Shaping a minibinder against RuvA

The starting design was a helical minibinder of 94 residues, set against the Holliday junction branch migration complex subunit RuvA from Chloroflexota. All structures here were modelled, and every effect on binding was a prediction, not a measurement.

Target sequence: MARLQGEVLERGPGWLVVQVGGIGLQVTVPLPLAAAARVGEHVSLFTHLLVKEDGIGLYGFASDRDRELFETLLGVSGVGPRAALALLSALGPDALSEAIEQGDADALARAPGVGRKLAGRIVLELRGKLAAPSVPPDQRELVQALQALGYSREEAREALRATDLPADAPLEEKLRAVLSRLAR

Starting design: SEAARRRVVRLLRRYLREQRAELEREGYTDEEIEQAQRYILRQGFAQGPRRFAEMLRARLGLPAEEAEADARAIAEHRRAYRSADRLWEYLRRQ

Structure prediction before any mutation:
């Protein structure tokens, strides 16, 4: 549930240093996130603090969905942070979720450090168990309607966050408001 | 429109080419660079056309006054492509 925001001071393979006040925090991130970042720009991360016997790791993601997938993967025996990051880096969240739900262990095994045995375990343990994206229950139908119209799940979620919807409005009114914003 | 499509393709190709050159200088492999390129497009689709256009123009050092036109072109182009990954495949092949 932690968030981290600040200026990127440094970047390297799979890590950023983010300035928070007078402190530079090193955050482990998916490799493409680090590669896409620029020193001097602002970054906003969803973080996971992992406390283990051998140390503390701070992990950062561009979206809550990416963080949730990371945390879900860590729940599979034999999947550590390195493997979870490799899967997100190689496939991205949509392709990763799809591969798991379709039972495509070969797609997972293409990630570095993920062999066929581990990929099979991931599919076996997670297929049919991936949670819906973090969308409030009252907005789930709106997201589904927007996806049916060709918007991605993330486009739908962002539009819902950006649209000021009355809590008690009918579904049709909410959908119209969100679609009006997206058409702009 | 065809003009809007060409505008978006030129903007994205320029950005991806410059980013590749930077990452090559930092020692990233071709595969790692492709992962980064796909990531940028996914984030651009997720954050919406206006913010994506603003980001691209800022990173290319372009003035802000055409950002709204770029955002409209990106929005139209997104309707033509169903996902960031399909757009990346198109841009890579060209």
């Amino acid at each position: 549930m932690a968030r981290l925001q600040g200026e990127v001071l440094e970047r390297g393979p799979g890590w950023l240093v983010v300035q928070v006040g007078g402190i530079g925090l090193q955050v482990t991130v998916p490799l493409p996130l680090a590669a896409a970042a620029r020193v001097g720009e602002h970054v906003s991360l969803f973080t996971h603090l992992l406390v283990k016997e051998d140390g503390i790791g701070l992990y950062g993601f561009a979206s809550d969905r990416d963080r949730e997938l990371f945390e879900t993967l860590l729940g599979v025996s034999g999947v550590g942070p390195r493997a979870a990051l490799a899967l997100l880096s190689a496939l991205g969240p949509d392709a990763l979720s799809e591969a798991i739900e379709q039972g495509d262990a070969d797609a997972l095994a293409r990630a570095p450090g993920v062999g066929r045995k581990l990929a099979g375990r991931i599919v076996l343990e997670l297929r049919g168990k991936l949670a819906a994206p973090s969308v409030p229950p009252d907005q789930r139908e709106l997201v589904q309607a927007l996806q049916a119209l060709g918007y991605s799940r993330e486009e739908a979620r962002e539009a819902l966050r950006a649209t000021d919807l009355p809590a008690d409005a009918p579904l049709e009114e909410k959908l119209r408001a969100v679609l009006s914003r997206l058409a702009r | 429109s065809e003009a809007a499509r060409r505008r978006v393709v030129r903007l994205l190709r320029r950005y991806l080419r410059e980013q590749r050159a930077e990452l090559e200088r930092e020692g990233y492999t071709d595969e790692e660079i492709e992962q980064a390129q796909r990531y940028i497009l996914r984030q651009g689709f997720a954050q919406g056309p206006r913010r994506f256009a603003e980001m691209l123009r800022a990173r290319l050092g372009l003035p802000a006054e055409e950002a709204e036109a770029d955002a409209r072109a990106i929005a139209e182009h997104r309707r033509a492509y169903r996902s960031a990954d399909r757009l990346w495949e198109y841009l890579r092949r060209q």

The binder's first two helices lay against a largely nonpolar helical patch of the target, comprising L31, P32, L33, A35 and A36. Binder residues L23, Y28, E32, Q35, A36 and Y39 covered this patch. Beside it, binder E22 and E26 formed salt bridges with target arginines, and R59, on the third helix, paired with target E41.

The first mutant changed L to F at position 23, and the target was predicted to find it a far looser partner. The leucine, on the first helix, had rested on target A35, whereas the mutant could not be placed reliably. The larger ring probably did not fit so close to the target helix.

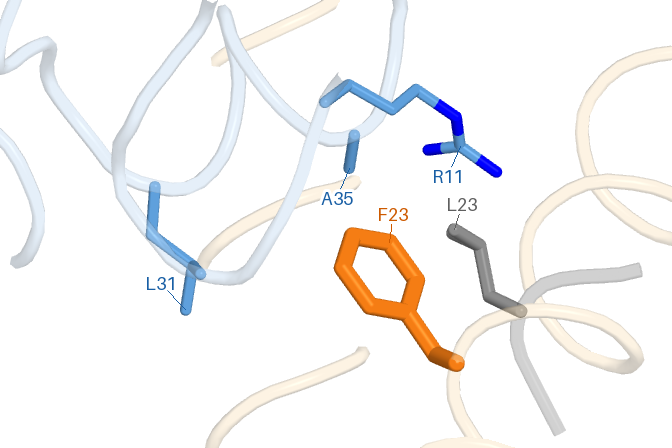
L to F at position 23 near target R11, L31 and A35, with the old side chain gray, the new one orange and target residues blue. These views use one predicted model apiece and draw its polar contacts as dashes; the description keeps to bonds found in a majority of the models.

The next mutant combined Q to D at position 19, E to K at 22, L to V at 23 and I to L at 40. Predicted affinity went down steeply, and no dependable binding mode emerged. Binder E22 had paired with target R11 and R38, so a lysine there plausibly brought repulsion, although its effect was not isolated.

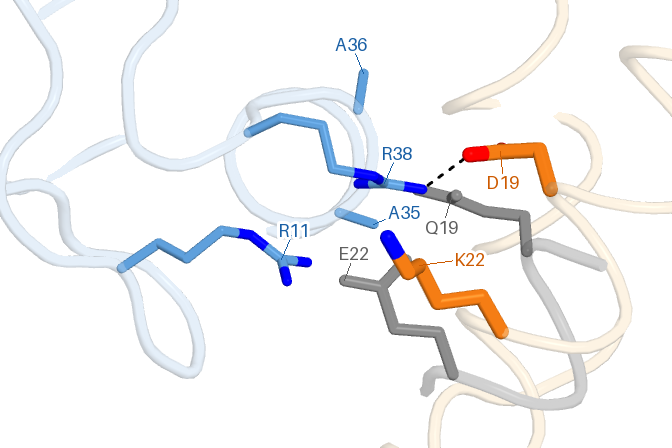
Q to D at position 19 and E to K at 22, near target R11, A35 and R38.

With Q to N at position 19 and Y to W at 39, computed affinity came out far behind the incumbent, still the starting design. Binder Q19 had hydrogen-bonded to the backbone of target A35, and Y39 had lain across target P32, L33 and A36. The mutant's placement was uncertain, perhaps owing to the shorter amide or the bulkier ring.

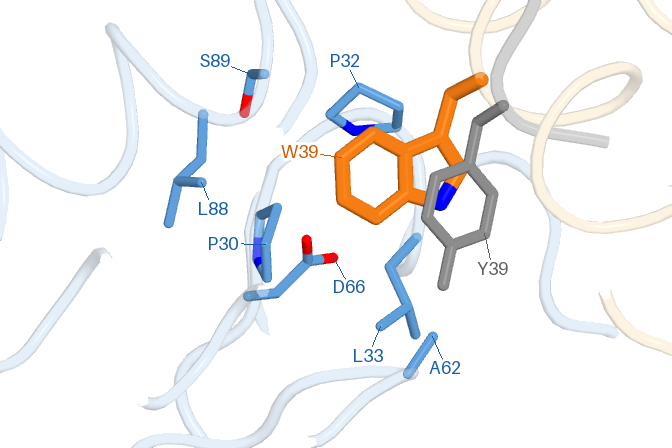
Y to W at position 39, near target P32, L33 and S89.

Changing Q to L at position 19 and I to V at 40 was predicted to favor complex formation. Position 19 gave up its hydrogen bond and only grazed target A35, while position 40 still brushed target A36. Binder R42 newly leaned on target G92. These contacts did not clearly explain the gain. This mutant became the incumbent.

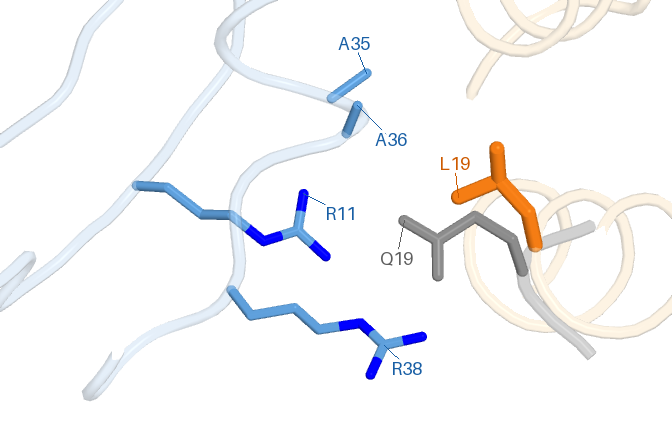
Q to L at position 19, near target A35, A36 and R38.

With A to D at position 36 and F to R at 45 engineered in, the target was expected to find the binder a much looser partner. Binder A36 had sat against target P32, while F45 had only skimmed the target. No convincing complex formed, possibly because aspartate pressed a charge against the nonpolar proline.

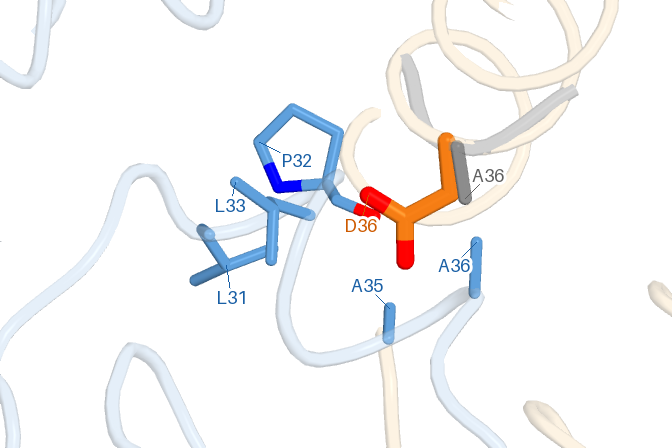
A to D at position 36, laid onto the earlier design's pose, near target L31, P32 and L33.

Predicted affinity fell sharply for the mutant carrying E to D at position 22, Q to I at 35, R to L at 78 and R to Q at 79. Binder Q35 had contacted target P32, S89 and A90, and R78 had met target Y151 and E155. A shorter acid at 22, branching at 35 or lost charge at 78 could each have contributed, but the mutant had no trustworthy placement to inspect.

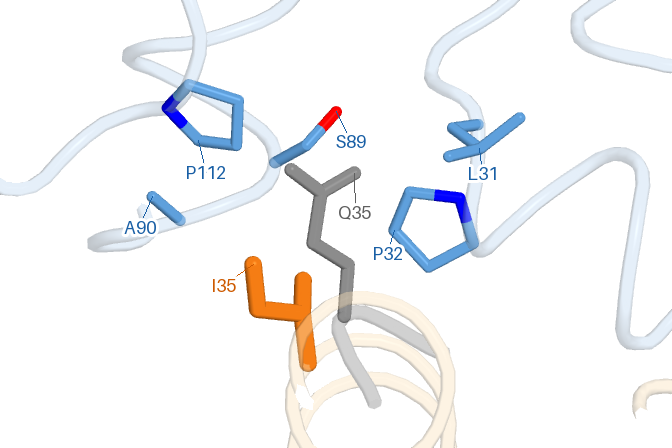
Q to I at position 35, near target P32, S89 and A90.

L to F at position 23 was then tried on the new incumbent, and its modelled affinity came out far behind. The leucine's contact with target A35 again gave way to an unresolved complex, supporting the inference that this site lacked room for a ring.

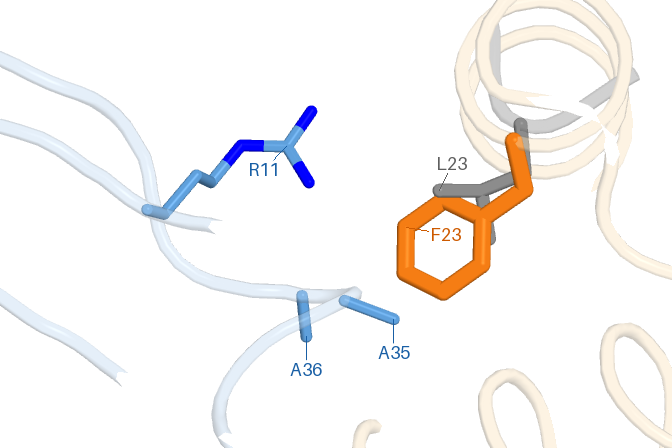
L to F at position 23, laid onto the earlier design's pose, near target R11, A35 and A36.

Y to Q at position 15 with Y to F at 28 was predicted to disfavor complex formation. Position 15 lost a faint contact with target R38. In the loop after the first helix, F28 kept target A35 but let go of L31, and binder R78 came off target Y151. Thinner coverage of the patch may have contributed.

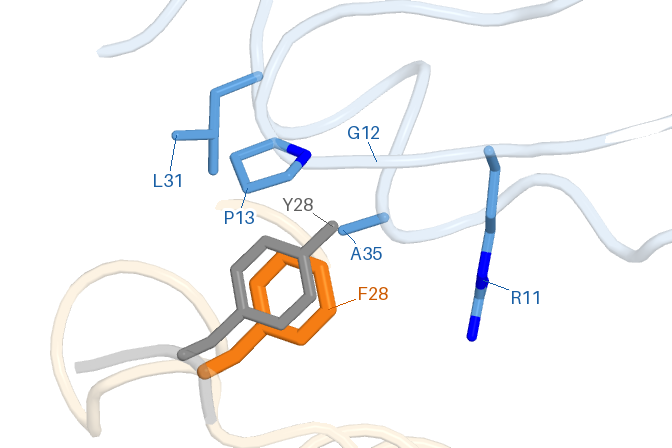
Y to F at position 28, near target P13, L31 and A35.

Once given L to F at position 23, V to L at 40, R to Q at 42 and A to R at 46, the binder was predicted to be a far looser partner. It had no credible docked arrangement. Replacing the leucine over target A35 had been damaging enough alone, so little could be learned about the other mutations.

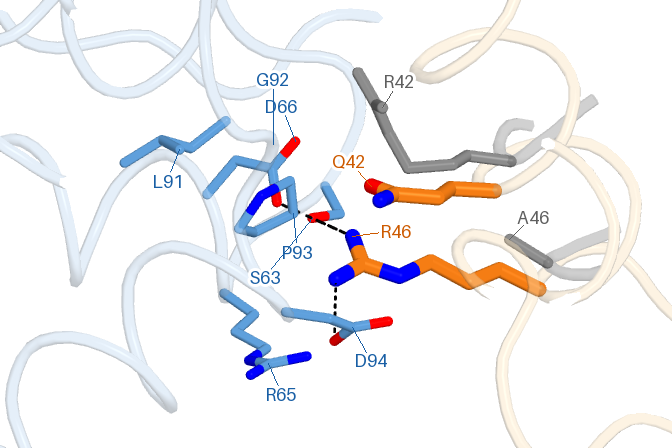
A to R at position 46 and R to Q at 42, near target S63, D66 and G92.

For Q to E at position 43, A to R at 46, R to L at 50 and R to G at 82, predicted affinity went up. On the second helix, A46 had only skimmed target S152 and E155, but the long arginine hydrogen-bonded to the backbone of target A62 and lay against S63. Binder E43 settled onto target A62 despite the nearby negative charge of target D66, while binder R42 left target G92. Neither L50 nor G82 made steady contact, making the new loop contacts a plausible source of the gain. All four mutations were carried forward.

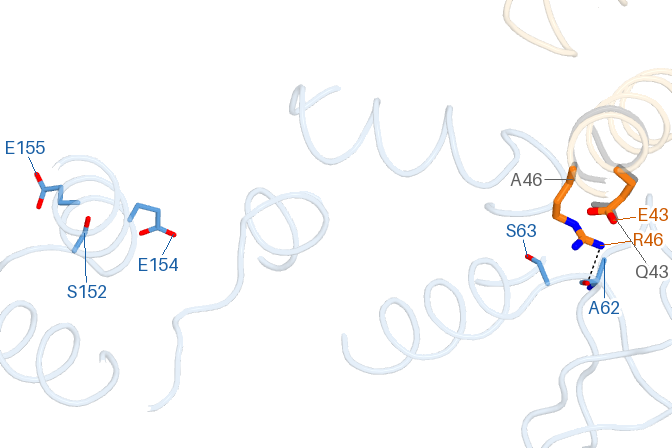
A to R at position 46 and Q to E at 43, near target A62, S63 and E155.

Set against this incumbent, R to K at position 46 came out behind in computed affinity. Lysine kept the charge but lost the hydrogen bond to target A62 and scarcely reached S63. This suggested that arginine's reach and hydrogen-bonding geometry mattered beyond its charge.

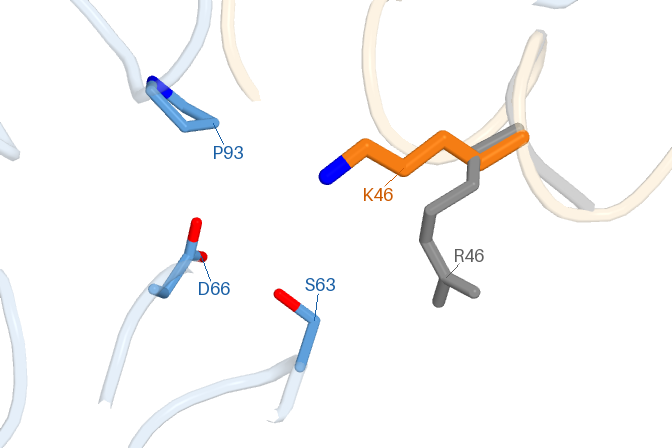
R to K at position 46, with the old binder laid onto the new pose, near target S63, D66 and P93.

Q to M at position 35 was predicted to leave complex formation essentially unaffected. Methionine, similarly long and flexible, kept the contacts with target P32 and S89 and added A90, and binder E43 was no longer close to target D66. The amide thus seemed dispensable, but the incumbent stayed.

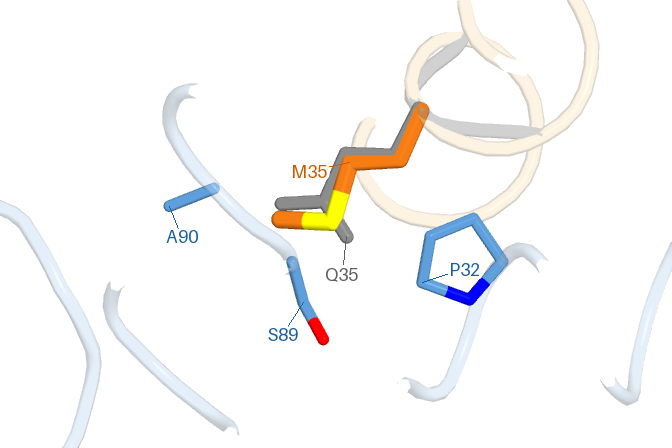
Q to M at position 35, with the old binder laid onto the new pose, near target P32, S89 and A90.

With L to F at position 87 built in, the target was predicted to find the binder a tighter partner. Neither side chain, on the fifth helix, touched the target steadily, although binder R42 regained target G92. The effect may have passed through the binder's own packing, but the contacts left the cause open. This mutant became the incumbent.

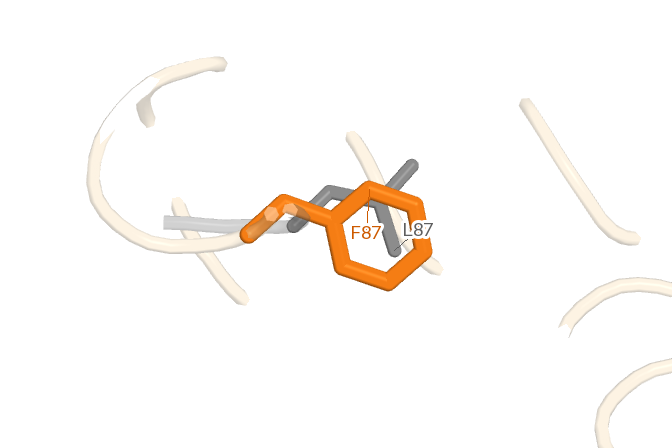
L to F at position 87, with no target residue near enough to draw.

For L to T at position 23 with R to H at 42, predicted affinity dropped greatly. The smaller, more polar threonine hardly reached target A35, and position 42 shifted from target G92 to P93. Binder E43 gained contact with target A62, which did not compensate. Lost nonpolar packing at 23 was a reasonable suspect, though histidine may have shared the blame.

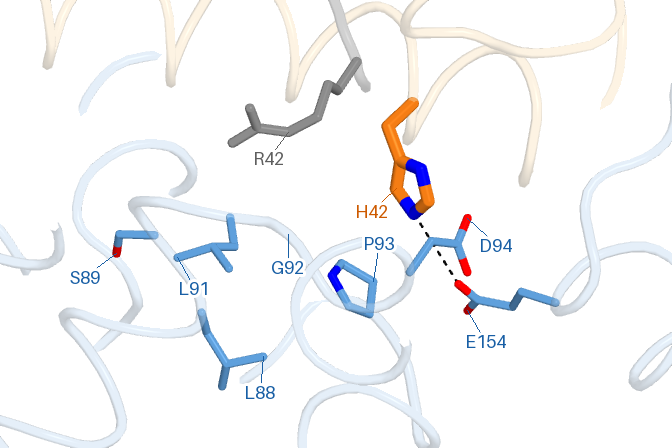
R to H at position 42, near target L91, G92 and P93.

The modelled affinity of E to Y at position 26 came out behind the incumbent's. The glutamate, on the first helix, had formed a salt bridge with target R11, which tyrosine merely brushed. A neutral ring apparently could not replace the charge pair.

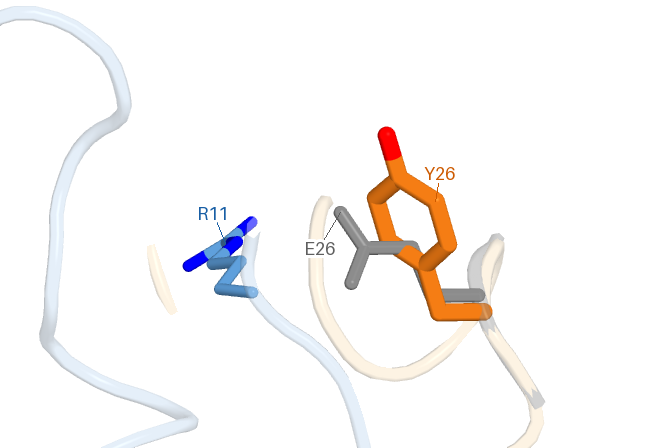
E to Y at position 26, beside target R11.

The best design was therefore the mutant that introduced F87, which also carried L19, V40, E43, R46, L50 and G82. It was predicted to bind far better than the starting design, with a confidently modelled interface.

Final design: SEAARRRVVRLLRRYLRELRAELEREGYTDEEIEQAQRYVLREGFRQGPLRFAEMLRARLGLPAEEAEADARAIAEHRRAYGSADRFWEYLRRQ

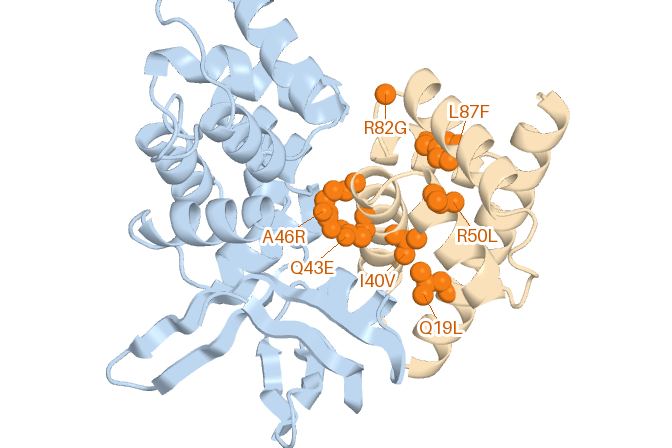
The final complex, with the target pale blue, the binder pale orange and side chains that differ from the start as orange spheres.

The predictions favored a close fit over the target patch from L31 to A36, supplied by binder L23, Y28, a small A36 and Y39, with flexible glutamine or methionine at 35. Around it, they favored glutamates at binder positions 22 and 26 facing the target's arginines, and arginine at 46 reaching the backbone of target A62. Binder R42 rested on target G92, and phenylalanine at 87 helped from outside the interface. Binder E32 and R59 also made contacts but were never varied.

The clearest things to avoid were phenylalanine at 23, tyrosine at 26 and lysine at 46, each tested alone. Combined mutants argued more tentatively against a positive charge at 22, threonine at 23, phenylalanine at 28, an acid at 36 and a larger ring at 39.